Nanobody side chains at a helix, loop and strand site on a bacterial oxidase-family protein

The site considered here asks a binder to meet nonpolar side chains, acidic groups and exposed backbone within a small area. Burying the first is generally favorable, whereas covering the others costs hydration that new polar contacts must repay. The target is a pyridoxamine 5'-phosphate oxidase family protein from Actinomycetota, possibly a single domain of it. All structures and binding effects described here come from computational prediction, and none from experiment.

Target sequence: MATDRNGLTVLTVDECLRLLTSHVPRVGRIAFVPDGRPVILPVNYLFHEGSVVFRSDPGSKMAAASACEHVAFEVDAIDPTWEEGWSVLVQGRGEQVTDPEELEHLEALPLRPWAPGAKAAYVRISSTQISGRRIE

Starting nanobody: EVQLQASGGGLVQAGGSLRLSCAASRSLDDLLYGGWYRQAPGKQRELVASISNDGTTNYPDSVKGRFAISRDNAENTVYLQMNSLKPEDTAVYYCNTLFPLSRAFWGQGTQVTVSS

Backbone model:
Amino acid sequence: MATDRNGLTVLTVDECLRLLTSHVPRVGRIAFVPDGRPVILPVNYLFHEGSVVFRSDPGSKMAAASACEHVAFEVDAIDPTWEEGWSVLVQGRGEQVTDPEELEHLEALPLRPWAPGAKAAYVRISSTQISGRRIE
Amino acid sequence: EVQLQASGGGLVQAGGSLRLSCAASRSLDDLLYGGWYRQAPGKQRELVASISNDGTTNYPDSVKGRFAISRDNAENTVYLQMNSLKPEDTAVYYCNTLFPLSRAFWGQGTQVTVSS
Repeated sequence: MATDRNGLTVLTVDECLRLLTSHVPRVGRIAFVPDGRPVILPVNYLFHEGSVVFRSDPGSKMAAASACEHVAFEVDAIDPTWEEGWSVLVQGRGEQVTDPEELEHLEALPLRPWAPGAKAAYVRISSTQISGRRIE
Repeated sequence: EVQLQASGGGLVQAGGSLRLSCAASRSLDDLLYGGWYRQAPGKQRELVASISNDGTTNYPDSVKGRFAISRDNAENTVYLQMNSLKPEDTAVYYCNTLFPLSRAFWGQGTQVTVSS
């Protein structure tokens, strides 16, 4: 198994994809820099067709990720004893989903908004890099 | 956006070999992930081989040592070499790829039937 310079096991991309699609609960964090200040927000997500997808209110801080060329998404799980765990990082570009056929498919999936209210926008992070680590 | 064409399936006797091809409509130079999956009737689609952007490959125990994934950048194609085929390998085989800033779609499947 490959390790990084800190001794952590480097996950393969297929392992990262498996974790992104199968892990529950599907709660992660997005990070972006909309106005020179970093923002990190929790999101309910799905990994769908190679992208991280989440919902937001139009005009919110979360929706601003849809205009960012550089967005990061992170999800992890830590054993209750914190002796084992993993993390997955997706780097990519934010965009709003606007295609009506695509929206219809997304609306049928179990993707809940993070906060209550009318969450009309679907935002995706189209991947440019996927990486992960395991603590054993 | 990226079109995938899976081919090379067919009928083969147990112990035989087949090579499947997944031709992509774009260069593989920046491929993040290539994978071969299979689905038998009444079963879930399962991964049988993957290749990461750094060339790392992965296989489930059921096919390890018998199947090999590879890529040919000149032909924009990801291959699955299947050796020592067994009747339980009978399935529709699908390829999937992930490229930067692109959506990933399932291509058409190719039927592999292994007779005893």

Numbering is sequential along each chain and follows no antibody scheme. The target presents a helix carrying Val13, Asp14 and Leu17, a loop carrying Glu49 and Gly50, and strand surface formed by Arg93 and Ser126 to Ile130. Each round mutates the binder and is compared with the reference, the best design so far.

1. Ala104Met alters a CDR3 residue that lies against target Glu49 and shares a backbone hydrogen bond with it. The prediction is a large gain for binding, and the variant becomes the reference. Methionine keeps both interactions, while binder Leu32 gains contact with target Ser127. A longer nonpolar side chain may cover the loop better, though the contacts explain little of so large a change.

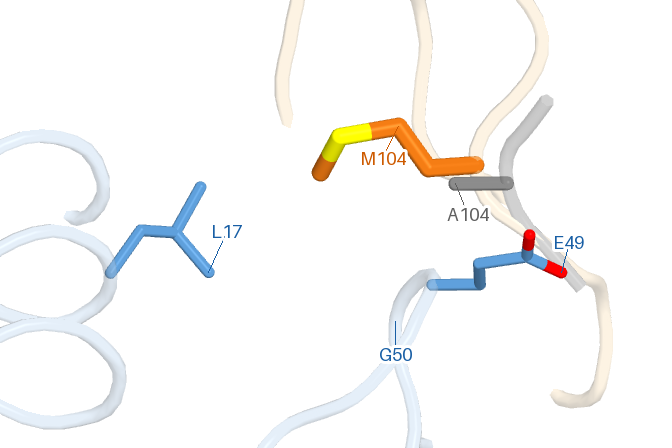
Ala104Met near target Leu17, Glu49 and Gly50, with the old side chain gray, the new one orange and target residues blue. Here and below, any dashes link polar atoms that lie close in one sampled model; the text counts only contacts that most of the models share.

2. Leu98Tyr replaces the CDR3 leucine resting on target Gly50. In the model it severely impairs binding, and it is discarded. No reliable bound arrangement emerges, so new contacts cannot be assigned. The space over the glycine may not accommodate a rigid ring.

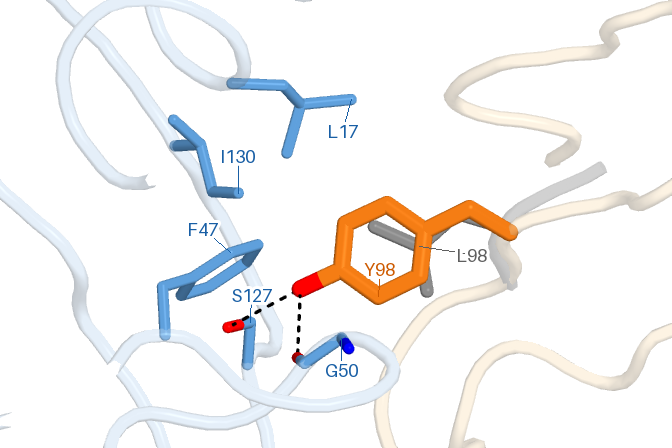
Leu98Tyr with target Leu17, Phe47, Gly50, Ser127 and Ile130.

3. Tyr33Arg/Leu98Asp/Arg103Lys changes the CDR1 tyrosine covering target Val13, Asp14 and Leu17, the leucine over Gly50, and a CDR3 arginine salt-bridged to Glu49. Together these make the binder's predicted binding far worse, and the reference stands. The complex cannot be modelled with confidence. Placing charges in two largely nonpolar contacts is a plausible cause, but no single mutation can be blamed.

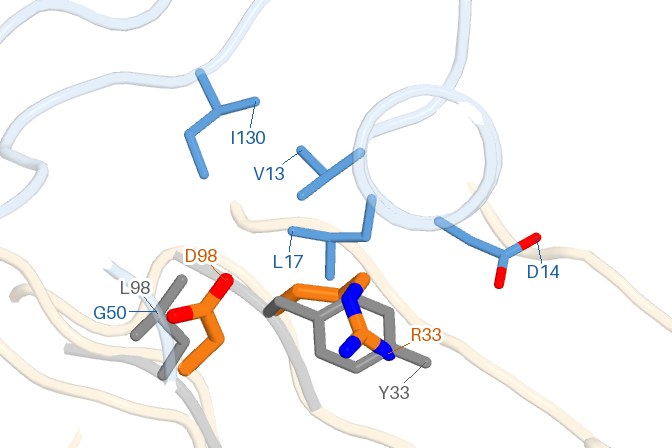
Tyr33Arg and Leu98Asp laid onto the reference pose, with target Val13, Asp14, Leu17, Gly50 and Ile130.

4. Leu32Phe enlarges a CDR1 side chain that meets target Ser127 and Thr128. For this variant, predicted binding deteriorates sharply, so leucine stays. The ring contacts Gln129 and Ile130 instead, suggesting that it is too bulky for the original seat and is displaced along the strand.

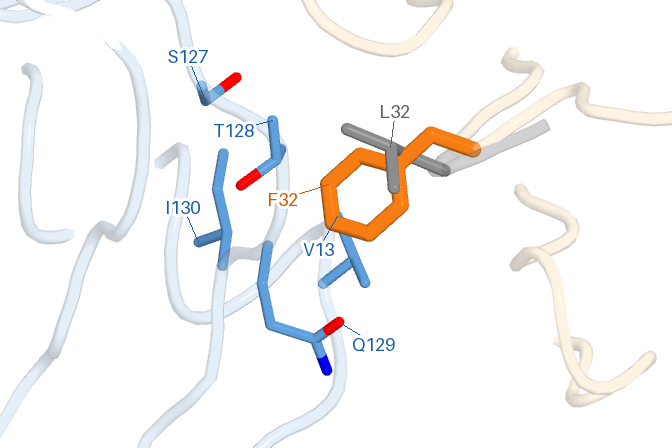
Leu32Phe with target Val13, Ser127, Thr128, Gln129 and Ile130.

5. Leu101Val shortens a CDR3 residue that touches target Arg93, Ser126 and Thr128 and hydrogen-bonds to Ser127 backbone to backbone. Against the reference, the computed outcome is strongly negative, and the mutation is dropped. Valine retains all but the Thr128 contact. Shorter reach may contribute, as may branching close to the bonded backbone.

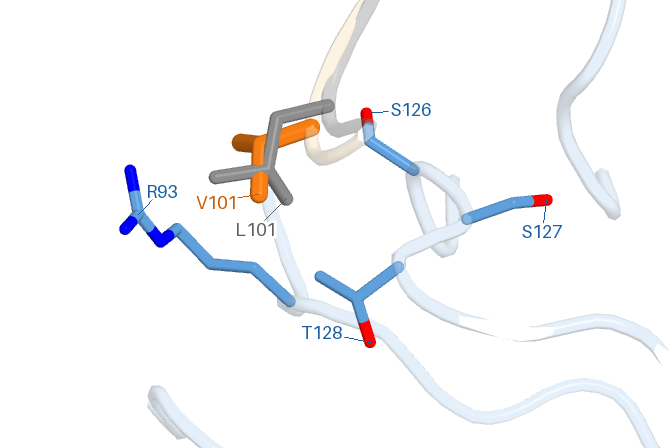
Leu101Val with target Arg93, Ser126, Ser127 and Thr128.

6. Ser50Asn modifies a CDR2 residue adjoining target Asp14. It amounts to no real change in predicted binding and is not adopted. Asparagine adds a hydrogen bond to Asp14, binder Ser52 bonds to that residue's backbone, and binder Thr56 reaches Thr12. However, binder Leu32 leaves the strand and Tyr33 loses Val13, so gains and losses appear to cancel.

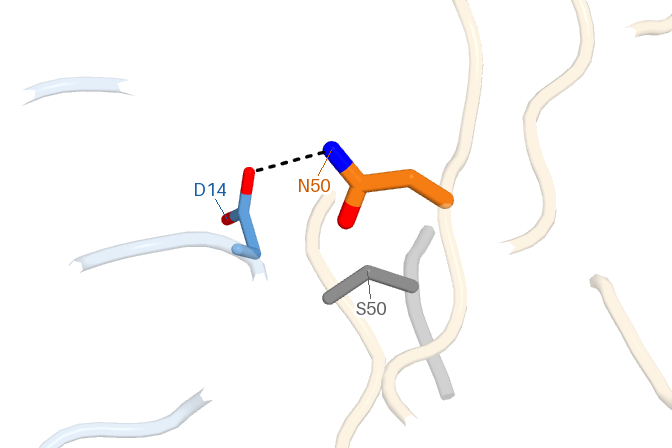
Ser50Asn beside target Asp14.

7. Leu101Phe puts a ring in place of the leucine spanning target Arg93, Ser126 and Thr128. It impairs modelled binding, and the reference is unchanged. The backbone bond to Ser127 survives, as do contacts with Arg93 and Thr128, but Ser126 is lost. A flat ring probably fits this surface less closely than leucine does.

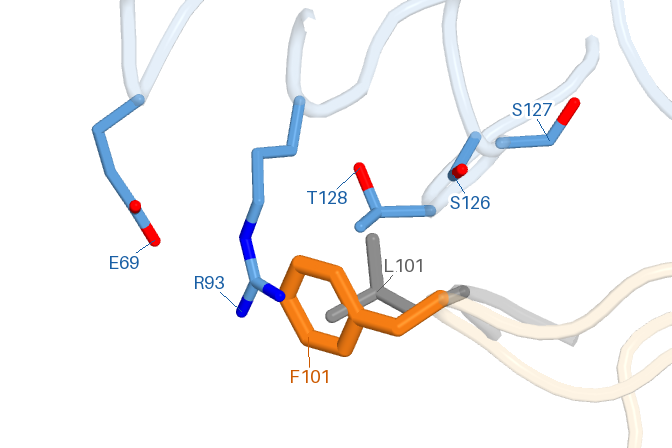
Leu101Phe with target Glu69, Arg93, Ser126, Ser127 and Thr128.

8. Pro100Ser removes a CDR3 proline that sits against target Thr128. The mutation makes the nanobody bind better in the prediction and enters the reference. Serine only grazes Ser127 and Thr128, so direct contact does not explain the benefit. Releasing proline's backbone restriction may help neighboring Leu101 settle on the strand.

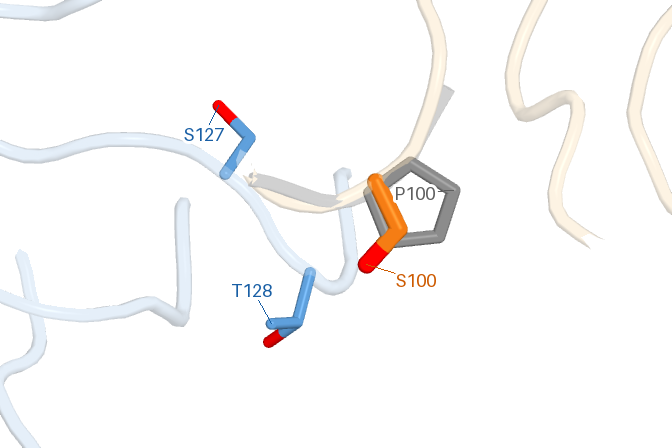
Pro100Ser with target Ser127 and Thr128.

9. Phe99Leu changes a CDR3 residue in only marginal contact with target Ser127. Predicted binding persists essentially unchanged, and phenylalanine is retained. Leucine is equally peripheral, which suggests that the ring contributes little directly.

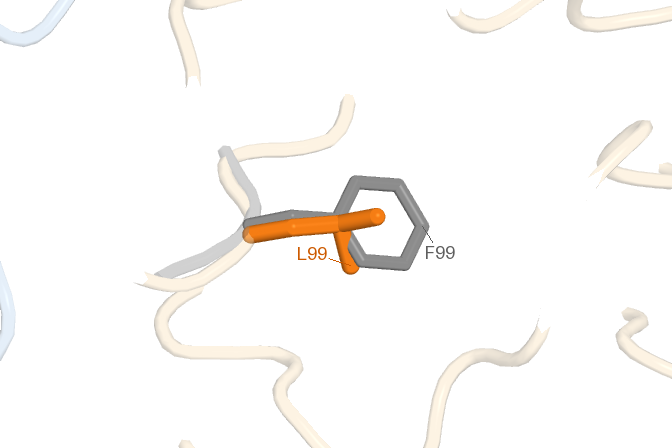
Phe99Leu, with no target residue near enough to be drawn.

10. Met104Arg introduces a positive charge where methionine lies along target Glu49 and bonds to its backbone. The computed outcome is negative, and methionine remains. Arginine keeps the backbone bond but loses the packing and forms no salt bridge. Binder Arg103 now leans on Glu49, while at Asp14 a hydrogen bond from Tyr33 replaces the contacts of Ser50 and Asn58. Position 104 seems to reward nonpolar coverage over charge complementarity.

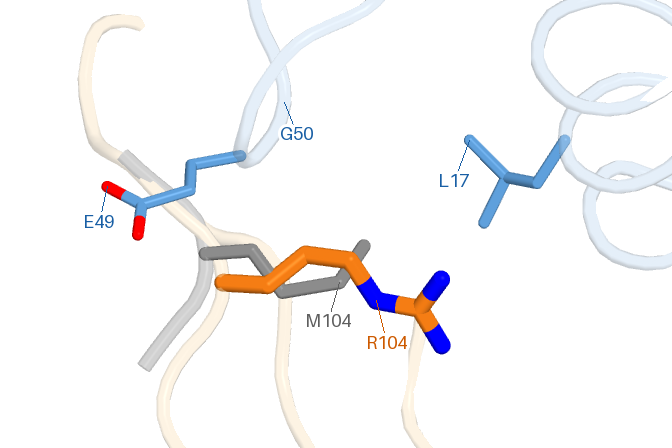
Met104Arg with target Leu17, Glu49 and Gly50.

11. Leu98Ile/Phe99Asp/Ser100Ala rewrites consecutive CDR3 residues, the first resting on target Gly50 and the others skimming the strand around Ser127. The model indicates a large loss for binding, and none is carried forward. It finds no dependable placement for the binder. Altered branching at 98 or a new charge at 99 could disturb the loop, but their effects cannot be separated.

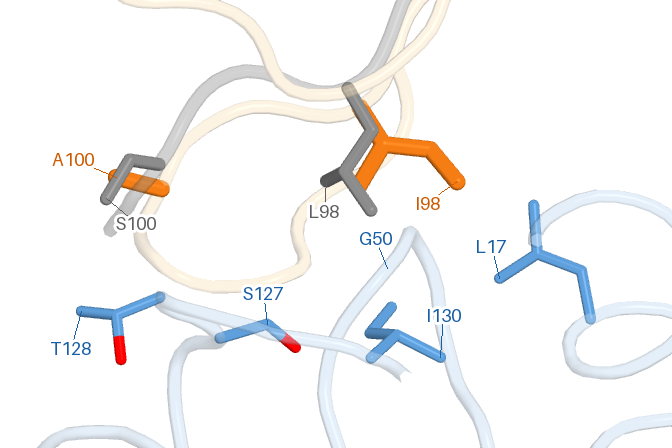
Leu98Ile and Ser100Ala laid onto the reference pose, with target Leu17, Gly50, Ser127, Thr128 and Ile130.

12. Leu32Thr places a smaller, polar residue where leucine meets target Ser127 and Thr128. Once introduced, it weakens predicted binding and is set aside. Threonine only brushes Thr128, although binder Met104 gains contact with Leu17. It is probably too short to cover the strand.

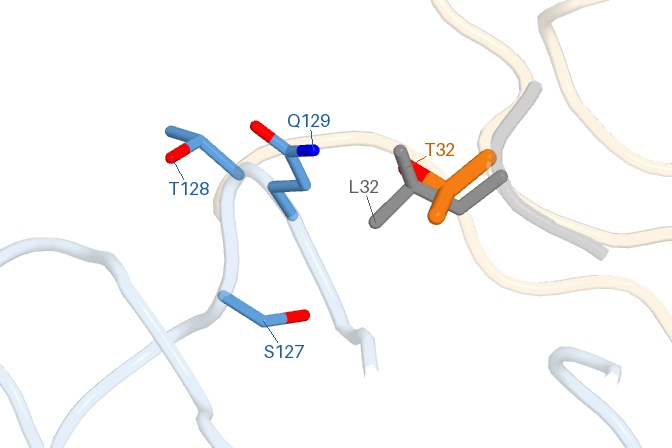
Leu32Thr with target Ser127, Thr128 and Gln129.

13. Leu101Gly removes the side chain that touches target Arg93, Ser126 and Thr128. This makes the nanobody bind worse in the model, so leucine is kept. Only the backbone bond to Ser127 remains. Since glycine loses more contact than valine yet suffers less, lost packing cannot be the whole explanation; valine's branching may impose a separate penalty.

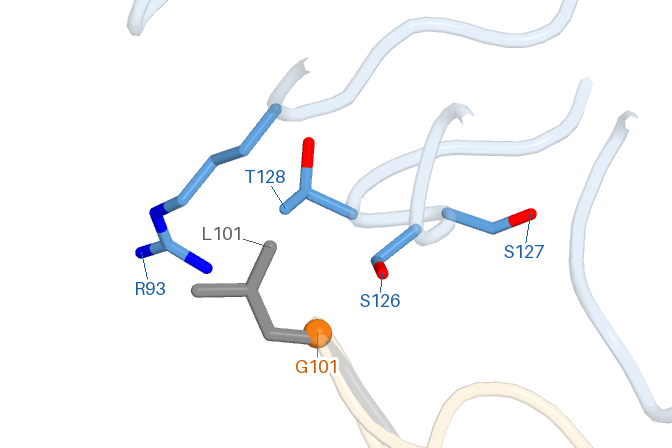
Leu101Gly with target Arg93, Ser126, Ser127 and Thr128.

14. Leu32Ile/Ser52Asp/Arg103Lys alters the leucine on target Ser127 and Thr128, a CDR2 serine against Val13, and the arginine paired with Glu49. For this variant, predicted binding improves, and it becomes the reference. Ile32 keeps the strand contacts and adds Ile130, Asp52 hydrogen-bonds to the Val13 backbone, and Lys103 scarcely reaches Glu49. Binder Asn58 gains Thr12, while Ser50 loses Asp14. Broader strand coverage and a carboxylate near the start of the helix, where backbone amides are often free, may outweigh the lost salt bridge, but no mutation is tested alone.

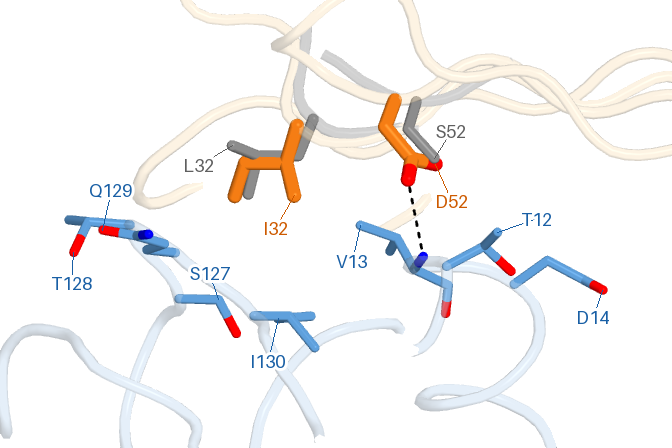
Leu32Ile and Ser52Asp with target Thr12, Val13, Asp14, Ser127, Thr128, Gln129 and Ile130.

15. Leu98Met substitutes an unbranched chain for the leucine over target Gly50. The computed result is negative relative to the reference, and the mutation is not kept. Methionine touches both Gly50 and Ile130, but binder Ile32 loses Ile130. The two side chains may compete for the same space.

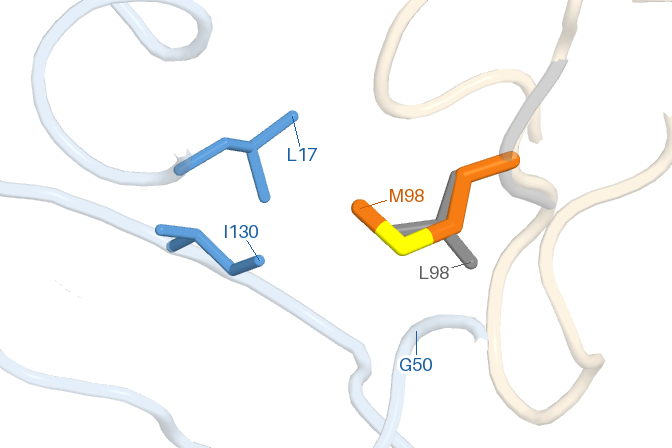
Leu98Met with target Leu17, Gly50 and Ile130.

The best design overall is that of round 14, carrying Leu32Ile/Ser52Asp/Pro100Ser/Arg103Lys/Ala104Met. Its interface is modelled with confidence, and its predicted binding is far better than that of the starting nanobody.

Final sequence: EVQLQASGGGLVQAGGSLRLSCAASRSLDDLIYGGWYRQAPGKQRELVASIDNDGTTNYPDSVKGRFAISRDNAENTVYLQMNSLKPEDTAVYYCNTLFSLSKMFWGQGTQVTVSS

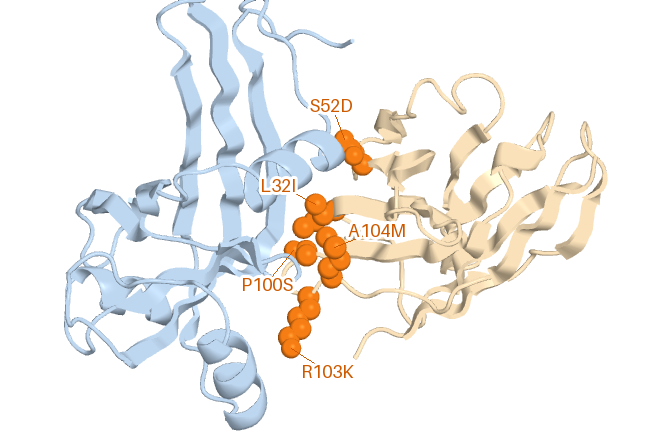
The final complex, with the target pale blue, the binder pale orange and side chains that differ from the start as orange spheres.

The predictions favor closely fitted aliphatic side chains around backbone hydrogen bonds to target Glu49 and Ser127. On the binder, this means methionine at 104 along Glu49, leucine at 98 over Gly50, leucine at 101 across Arg93, Ser126 and Thr128, and leucine or isoleucine at 32 on the strand. Serine is preferred to proline at 100, while 99 accepts phenylalanine or leucine. The target helix is met by binder Tyr33, Asp52 and framework Leu47, with Asn58 at adjoining Thr12, although their individual contributions are not isolated.

The same predictions argue against rings at binder positions 32, 98 and 101, smaller residues at 32 and 101, methionine at 98 and arginine at 104. The target's acidic groups do not in themselves justify extra charge or hydrogen bonds, particularly when these come at the expense of existing packing.